# Reading a nanobody interface through its substitutions

The target is a phage gp6-like head-tail connector protein from Erysipelotrichales.

Target sequence: MDNMAKLTILKNNLQMLNNTNDEYLDSLLEQAESLMKREGIQNDETMDYHMAQIDYAAFLFRKRANLEAPFPDHLRWELNNLLFSQKAR

Starting nanobody, numbered sequentially along the chain: EVQLVESGGGLVQPGGSLTLSCAASGFTFSTYMMAWYRQAPGKKRELVAGVQTGGRTRYMDSVKGRFTISRDNAKNSVYLQMNSLRAEDTAVYYCAALEGIFFPPREDYWGQGTLVTVSS

Computed backbone of the complex, before any changes:
């Protein structure tokens, strides 16, 4: 999935209708990949990886507005499923 | 010393059932994700089923509805109930303990494997 497609899905998840935050959202996609790598999750170019990256970036965006926002259970499950799959390899 | 000891493998006819067990020791079992992987001759190792620390489970598509993973934190054990076995389920099955996200880096642990043969 290319970066434009990731950005489009991320904006839809955040219900954004304009391009005002595009550069910031791109930086969150990069930050999400870096954070996932620190947890041992490699970018294997799968759809599961890209969707988890997008969901992580969305969490980072929402956490900015609410520092008490809990880490979403669904995102935790997605990331742990990637670990299960990547350890098989 | 960390140990993962699998048991319950064997020879079974198609349509039969087996229960695999994995007894763990030497680490804090309740803080690890647990999984069963399998490897058939000439194939890559693949995830069969996983159970996270909170009990949520995941299965590969070909075993959904036939296999059930469970864990018992009080007994430091993880189980794989395998029903409606098929020839393609023939493999060495490995128990694994994997760290989840947001833990300090820890070593993963793997058992030695138990052979399951499904044949007429």
């Amino acid at each position: 999935m290319d970066n434009m497609a990731k950005l489009t899905i991320l904006k839809n998840n955040l219900q954004m209708l304009n391009n005002t935050n595009d550069e910031y959202l791109d930086s969150l996609l990069e930050q999400a990949e870096s954070l996932m790598k620190r947890e041992g999750i490699q970018n294997d170019e799968t759809m599961d990886y890209h969707m988890a990256q997008i969901d992580y970036a969305a969490f980072l965006f929402r956490k900015r507005a609410n520092l008490e926002a809990p880490f979403p259970d669904h995102l935790r499950w997605e990331l742990n499923n990637l670990l299960f799959s990547q350890k098989a390899r | 010393e960390v140990q993962l000891v699998e048991s319950g493998g064997g020879l079974v006819q198609p349509g039969g059932s087996l229960t695999l067990s994995c007894a763990a020791s030497g680490f804090t079992f309740s803080t690890y994700m647990m999984a069963w992987y399998r490897q058939a001759p000439g194939k890559k190792r693949e995830l069969v089923a996983g159970v996270q620390t909170g009990g949520r489970t995941r299965y590969m598509d070909s075993v959904k509805g036939r296999f059930t993973i469970s864990r018992d934190n009080a007994k430091n054990s993880v189980y794989l109930q395998m029903n409606s076995l098929r020839a393609e389920d023939t493999a060495v099955y490995y128990c694994a303990a994997l760290e989840g996200i947001f833990f300090p880096p820890r070593e993963d642990y793997w058992g030695q494997g138990t052979l399951v043969t499904v044949s007429s």

All structures and binding outcomes here come from computation, and none has been measured in an experiment.

## D108G

Q: What happens when D108G removes an acidic side chain from the binder's CDR3?

A: The candidate comes out behind in the prediction, so the starting design remains the reference, the best design so far. Binder Asp108 forms a salt bridge with target Lys87, which glycine cannot do. That loss is a likely cause, though the model cannot place this variant reliably.

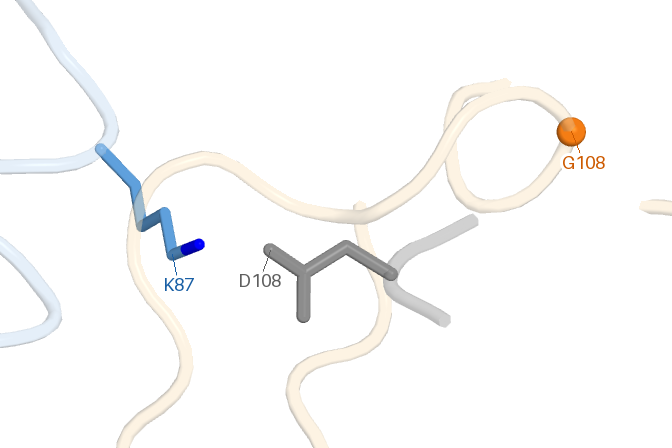
D108G laid onto the reference pose near target Lys87, with the old residue in gray, the new one in orange and the target in blue. The close-ups each come from a single predicted structure, whose polar contacts are dashed; the description keeps to bonds found in a majority of the models.

## L98F and D108T

Q: How do L98F and D108T fare together in CDR3?

A: They make a poorer predicted binder, with no dependable pose. In the reference, binder Leu98 rests against target Phe84 and Lys87. Phenylalanine may crowd that spot, and threonine lacks the charge that pairs Asp108 with Lys87. Either substitution could be responsible.

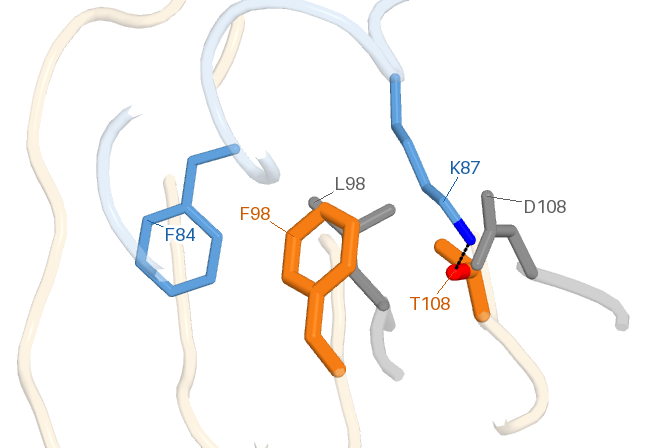
L98F and D108T beside target Phe84 and Lys87.

## A35K and T57I

Q: What comes of pairing A35K in CDR1 with T57I in CDR2?

A: The pair is computed to be unfavorable. Binder Ala35 sits against target Phe84, whereas Thr57 has no consistent contact. A long, charged lysine seems a poor fit so close to that ring, but the pose is uncertain and neither substitution is tested alone.

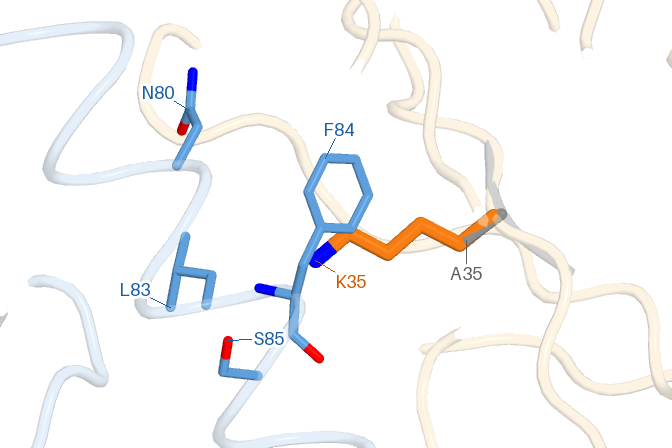
A35K laid onto the reference pose among target Asn80, Leu83, Phe84 and Ser85.

## I101V

Q: Does trimming a carbon from CDR3 with I101V matter?

A: Yes, the candidate comes out ahead in the prediction and becomes the reference. Like isoleucine, binder Val101 lies against target Glu39, Leu79 and Leu83, and its backbone hydrogen bonds to Asn80. The contact with target Ile41 disappears. The smaller hydrophobic group may settle more easily, although the contacts alone do not explain the gain.

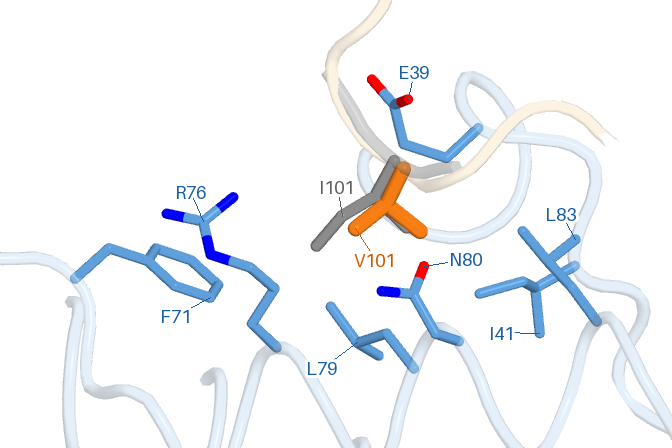
I101V with target Glu39, Ile41, Leu79, Asn80 and Leu83 nearby.

## L98Y and F102S

Q: What if CDR3 gains one ring and loses another, through L98Y and F102S?

A: By the model, this candidate is far less likely to bind, and its placement is unresolved. Binder Phe102 lies against target Glu39, Phe71, Arg76 and Leu79, a surface that serine is probably too small to cover. Tyrosine at 98 may also be too bulky beside target Phe84 and Lys87. The two effects cannot be separated.

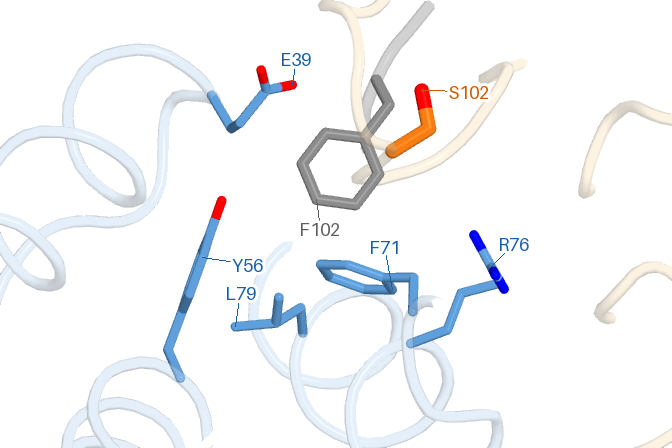
F102S facing target Glu39, Phe71, Arg76 and Leu79.

## F102Y

Q: How does the same CDR3 position respond to an added hydroxyl, F102Y?

A: The result is a poorer predicted binder. Tyrosine keeps the ring, but its polar tip may lack room or a hydrogen-bond partner near target Phe71 and Leu79. Without a trustworthy pose, that remains an inference.

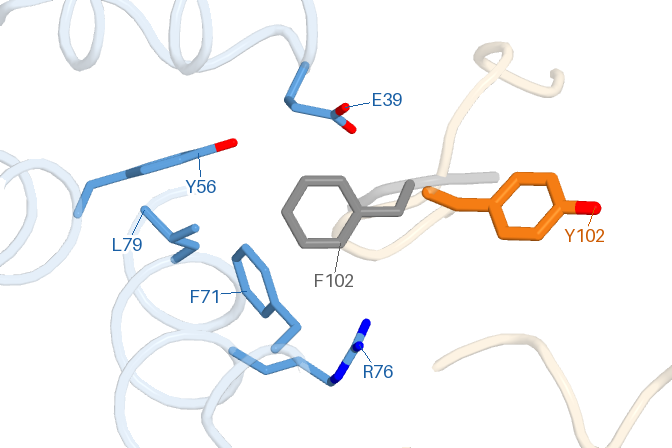
F102Y near target Glu39, Tyr56, Phe71, Arg76 and Leu79.

## G50D

Q: What does G50D, an added carboxylate in CDR2, do?

A: It falls far behind in the prediction. Binder Gly50 only grazes target Phe84, and the variant yields no reliable complex. Glycine may leave space for the target's ring, where aspartate would bring both bulk and charge.

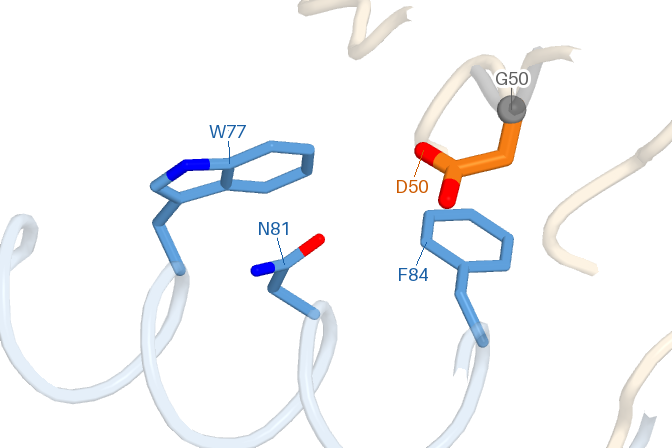
G50D laid onto the reference pose near target Trp77, Asn81 and Phe84.

## D108N

Q: What is the effect of turning an acid into an amide with D108N in CDR3?

A: The substitution is computed to be strongly unfavorable, and the model settles on no clear pose. Asparagine resembles aspartate in shape but cannot form the salt bridge to target Lys87, which suggests that charge matters here. The contacts do not explain why the drop is steeper than for glycine.

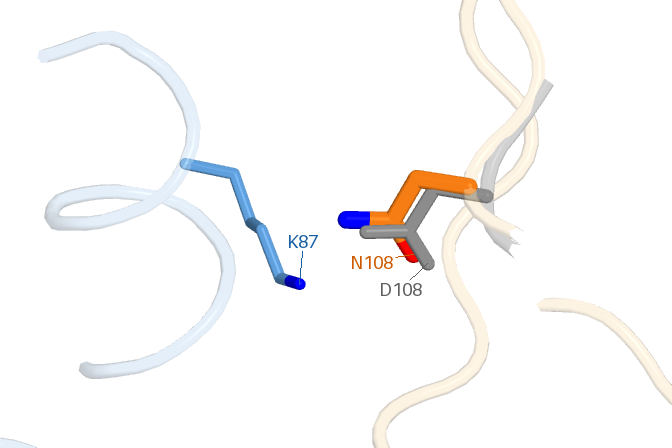
D108N laid onto the reference pose beside target Lys87.

## G100E

Q: How does G100E, an added carboxylate in CDR3, turn out?

A: It gives a better predicted binder and joins I101V in the reference. Binder Gly100 merely brushes target Asn80 and Leu83, while Glu100 packs against Asn80. No salt bridge appears, so the benefit may come from added contact or a less flexible loop.

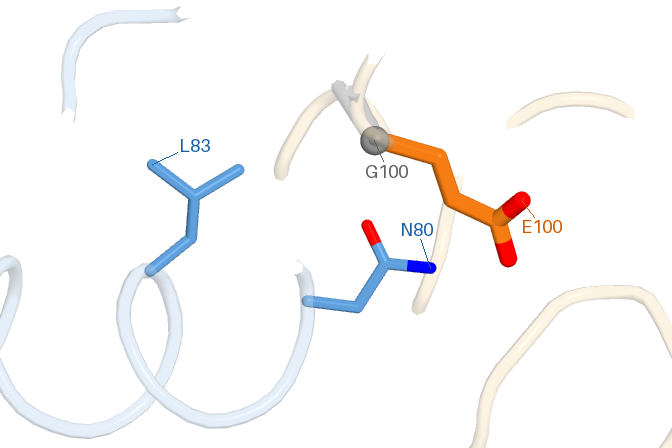
G100E next to target Asn80 and Leu83.

## F102E

Q: What follows when F102E exchanges a CDR3 ring for an acid?

A: The prediction is about level, and the reference keeps Phe102. Glutamate retains the backbone hydrogen bond to target Glu39 and adds a salt bridge to target Arg76. However, the ring's packing is lost, as is that of binder Gln52 against target Asn80 and Phe84, and of binder Val101 against target Leu83. The new charge pair plausibly offsets those losses.

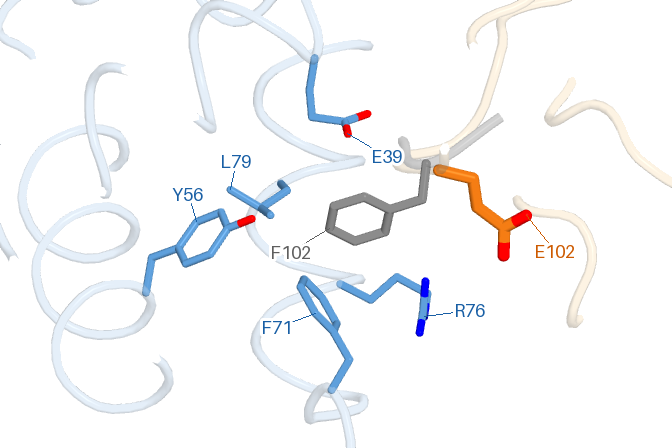
F102E among target Glu39, Phe71, Arg76 and Leu79.

## G50W

Q: What about a large aromatic side chain in CDR2, with G50W?

A: This is a far poorer predicted binder, with no convincing pose. Tryptophan could in principle stack with target Phe84, which binder Gly50 only skims. Since it fares as badly as aspartate, lack of room is a likelier explanation than charge alone.

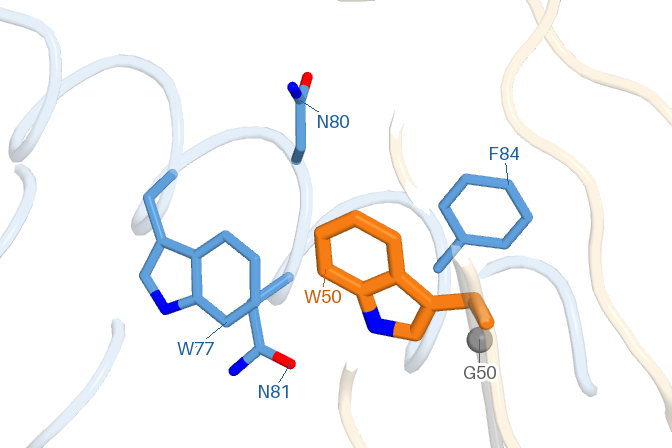
G50W with target Trp77, Asn80, Asn81 and Phe84.

## E99R

Q: How does a charge reversal in CDR3, E99R, play out?

A: The candidate comes out far ahead in the prediction and is the new reference. Binder Glu99 has only a glancing contact with target Leu83. Arg99 forms a salt bridge with target Glu39 and hydrogen bonds to its backbone, probably replacing repulsion between acids with attraction. Elsewhere, binder Arg58 gains a hydrogen bond to the backbone of target Asn81, while binder Asp108 loses its packing against target Lys87 but keeps the salt bridge.

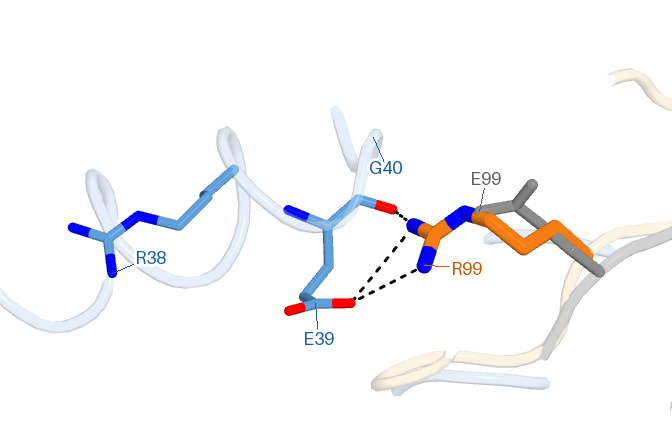
E99R beside target Arg38, Glu39 and Gly40.

## V51L

Q: Does lengthening a CDR2 side chain with V51L make a difference?

A: The computed outcome is essentially unchanged, so Val51 stays. Both valine and leucine make only marginal contact with target Phe84, and the extra carbon seems to add little to the interface.

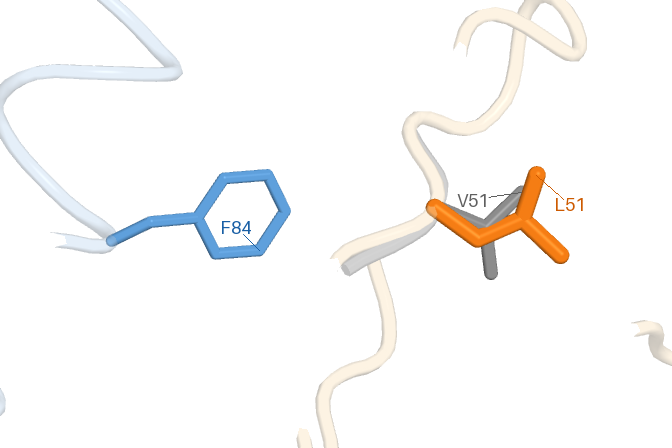
V51L near target Phe84.

## V51I

Q: And V51I, which branches differently at that position?

A: It too is about level with the reference in the prediction and is not carried forward. Isoleucine branches next to the backbone as valine does, and it likewise hardly reaches target Phe84.

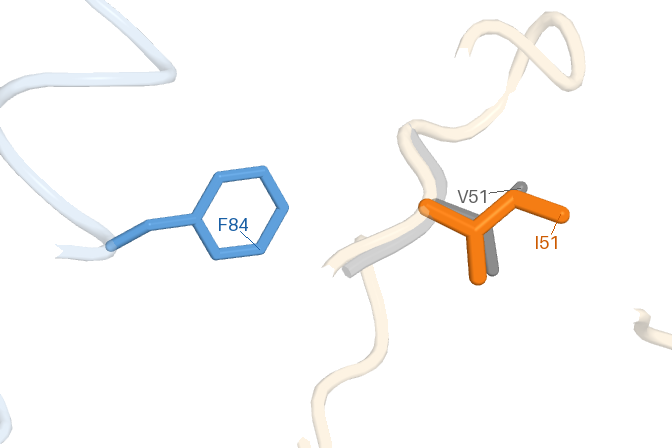
V51I near target Phe84.

## G50A

Q: What does a single methyl group do in CDR2, with G50A?

A: It leaves the candidate far less likely to bind, by the model. Binder Ala50 packs against target Phe84, which glycine scarcely meets, so an added contact need not be a benefit. Small, acidic and aromatic replacements all fare badly here, suggesting that the target's ring needs the space glycine leaves.

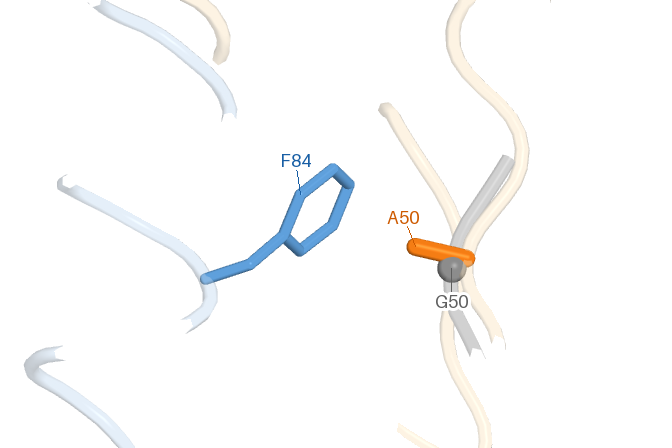
G50A beside target Phe84.

## R56F and R58V

Q: What happens when R56F and R58V replace two CDR2 arginines with hydrophobic residues?

A: The pair is computed to be favorable, and both enter the reference. Binder Phe56 lies against target Trp77, as Arg56 does. Val58 gives up arginine's contact with Trp77 and its hydrogen bonds to target Ser85 and the Asn81 backbone, but it still touches Asn81 and now meets Phe84. Nonpolar side chains may suit this aromatic stretch better, though neither substitution can be credited alone.

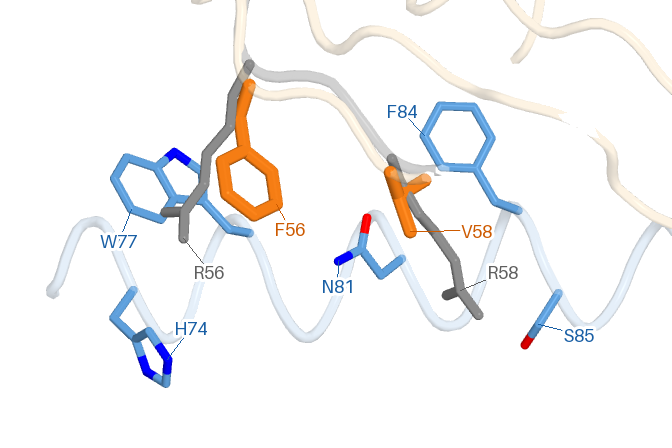
R56F and R58V with target Trp77, Asn81, Phe84 and Ser85.

## What this target wants from a binder

The best design overall carries R56F, R58V, E99R, G100E and I101V. It is a far better predicted binder than the start, and its interface is modelled with confidence.

Final sequence: EVQLVESGGGLVQPGGSLTLSCAASGFTFSTYMMAWYRQAPGKKRELVAGVQTGGFTVYMDSVKGRFTISRDNAKNSVYLQMNSLRAEDTAVYYCAALREVFFPPREDYWGQGTLVTVSS

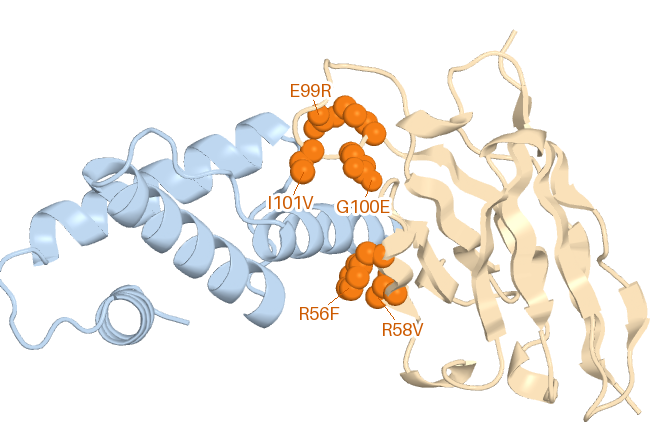
The final complex, with the target in pale blue, the binder in pale orange and side chains that differ from the start as orange spheres.

The predictions favor a largely hydrophobic cradle for target Phe84, built from binder Met33, Ala35, Leu47, Val58 and Leu98, with glycine at 50. Binder Tyr37 and Gln52 add hydrogen bonds along the same helix, and Phe56 meets target Trp77.

In CDR3, they favor complementary charges: arginine at 99 for target Glu39 and aspartate at 108 for target Lys87. Glutamate at 100 suits target Asn80, and a compact valine at 101 suits target Leu79 and Leu83. Position 102 does about equally well with phenylalanine for packing or glutamate for a salt bridge to target Arg76.

The predictions argue against adding a side chain at 50, removing the charge at 108 or putting tyrosine at 102. Lysine at 35, aromatic rings at 98 and serine at 102 also look risky, though each appears only alongside another substitution.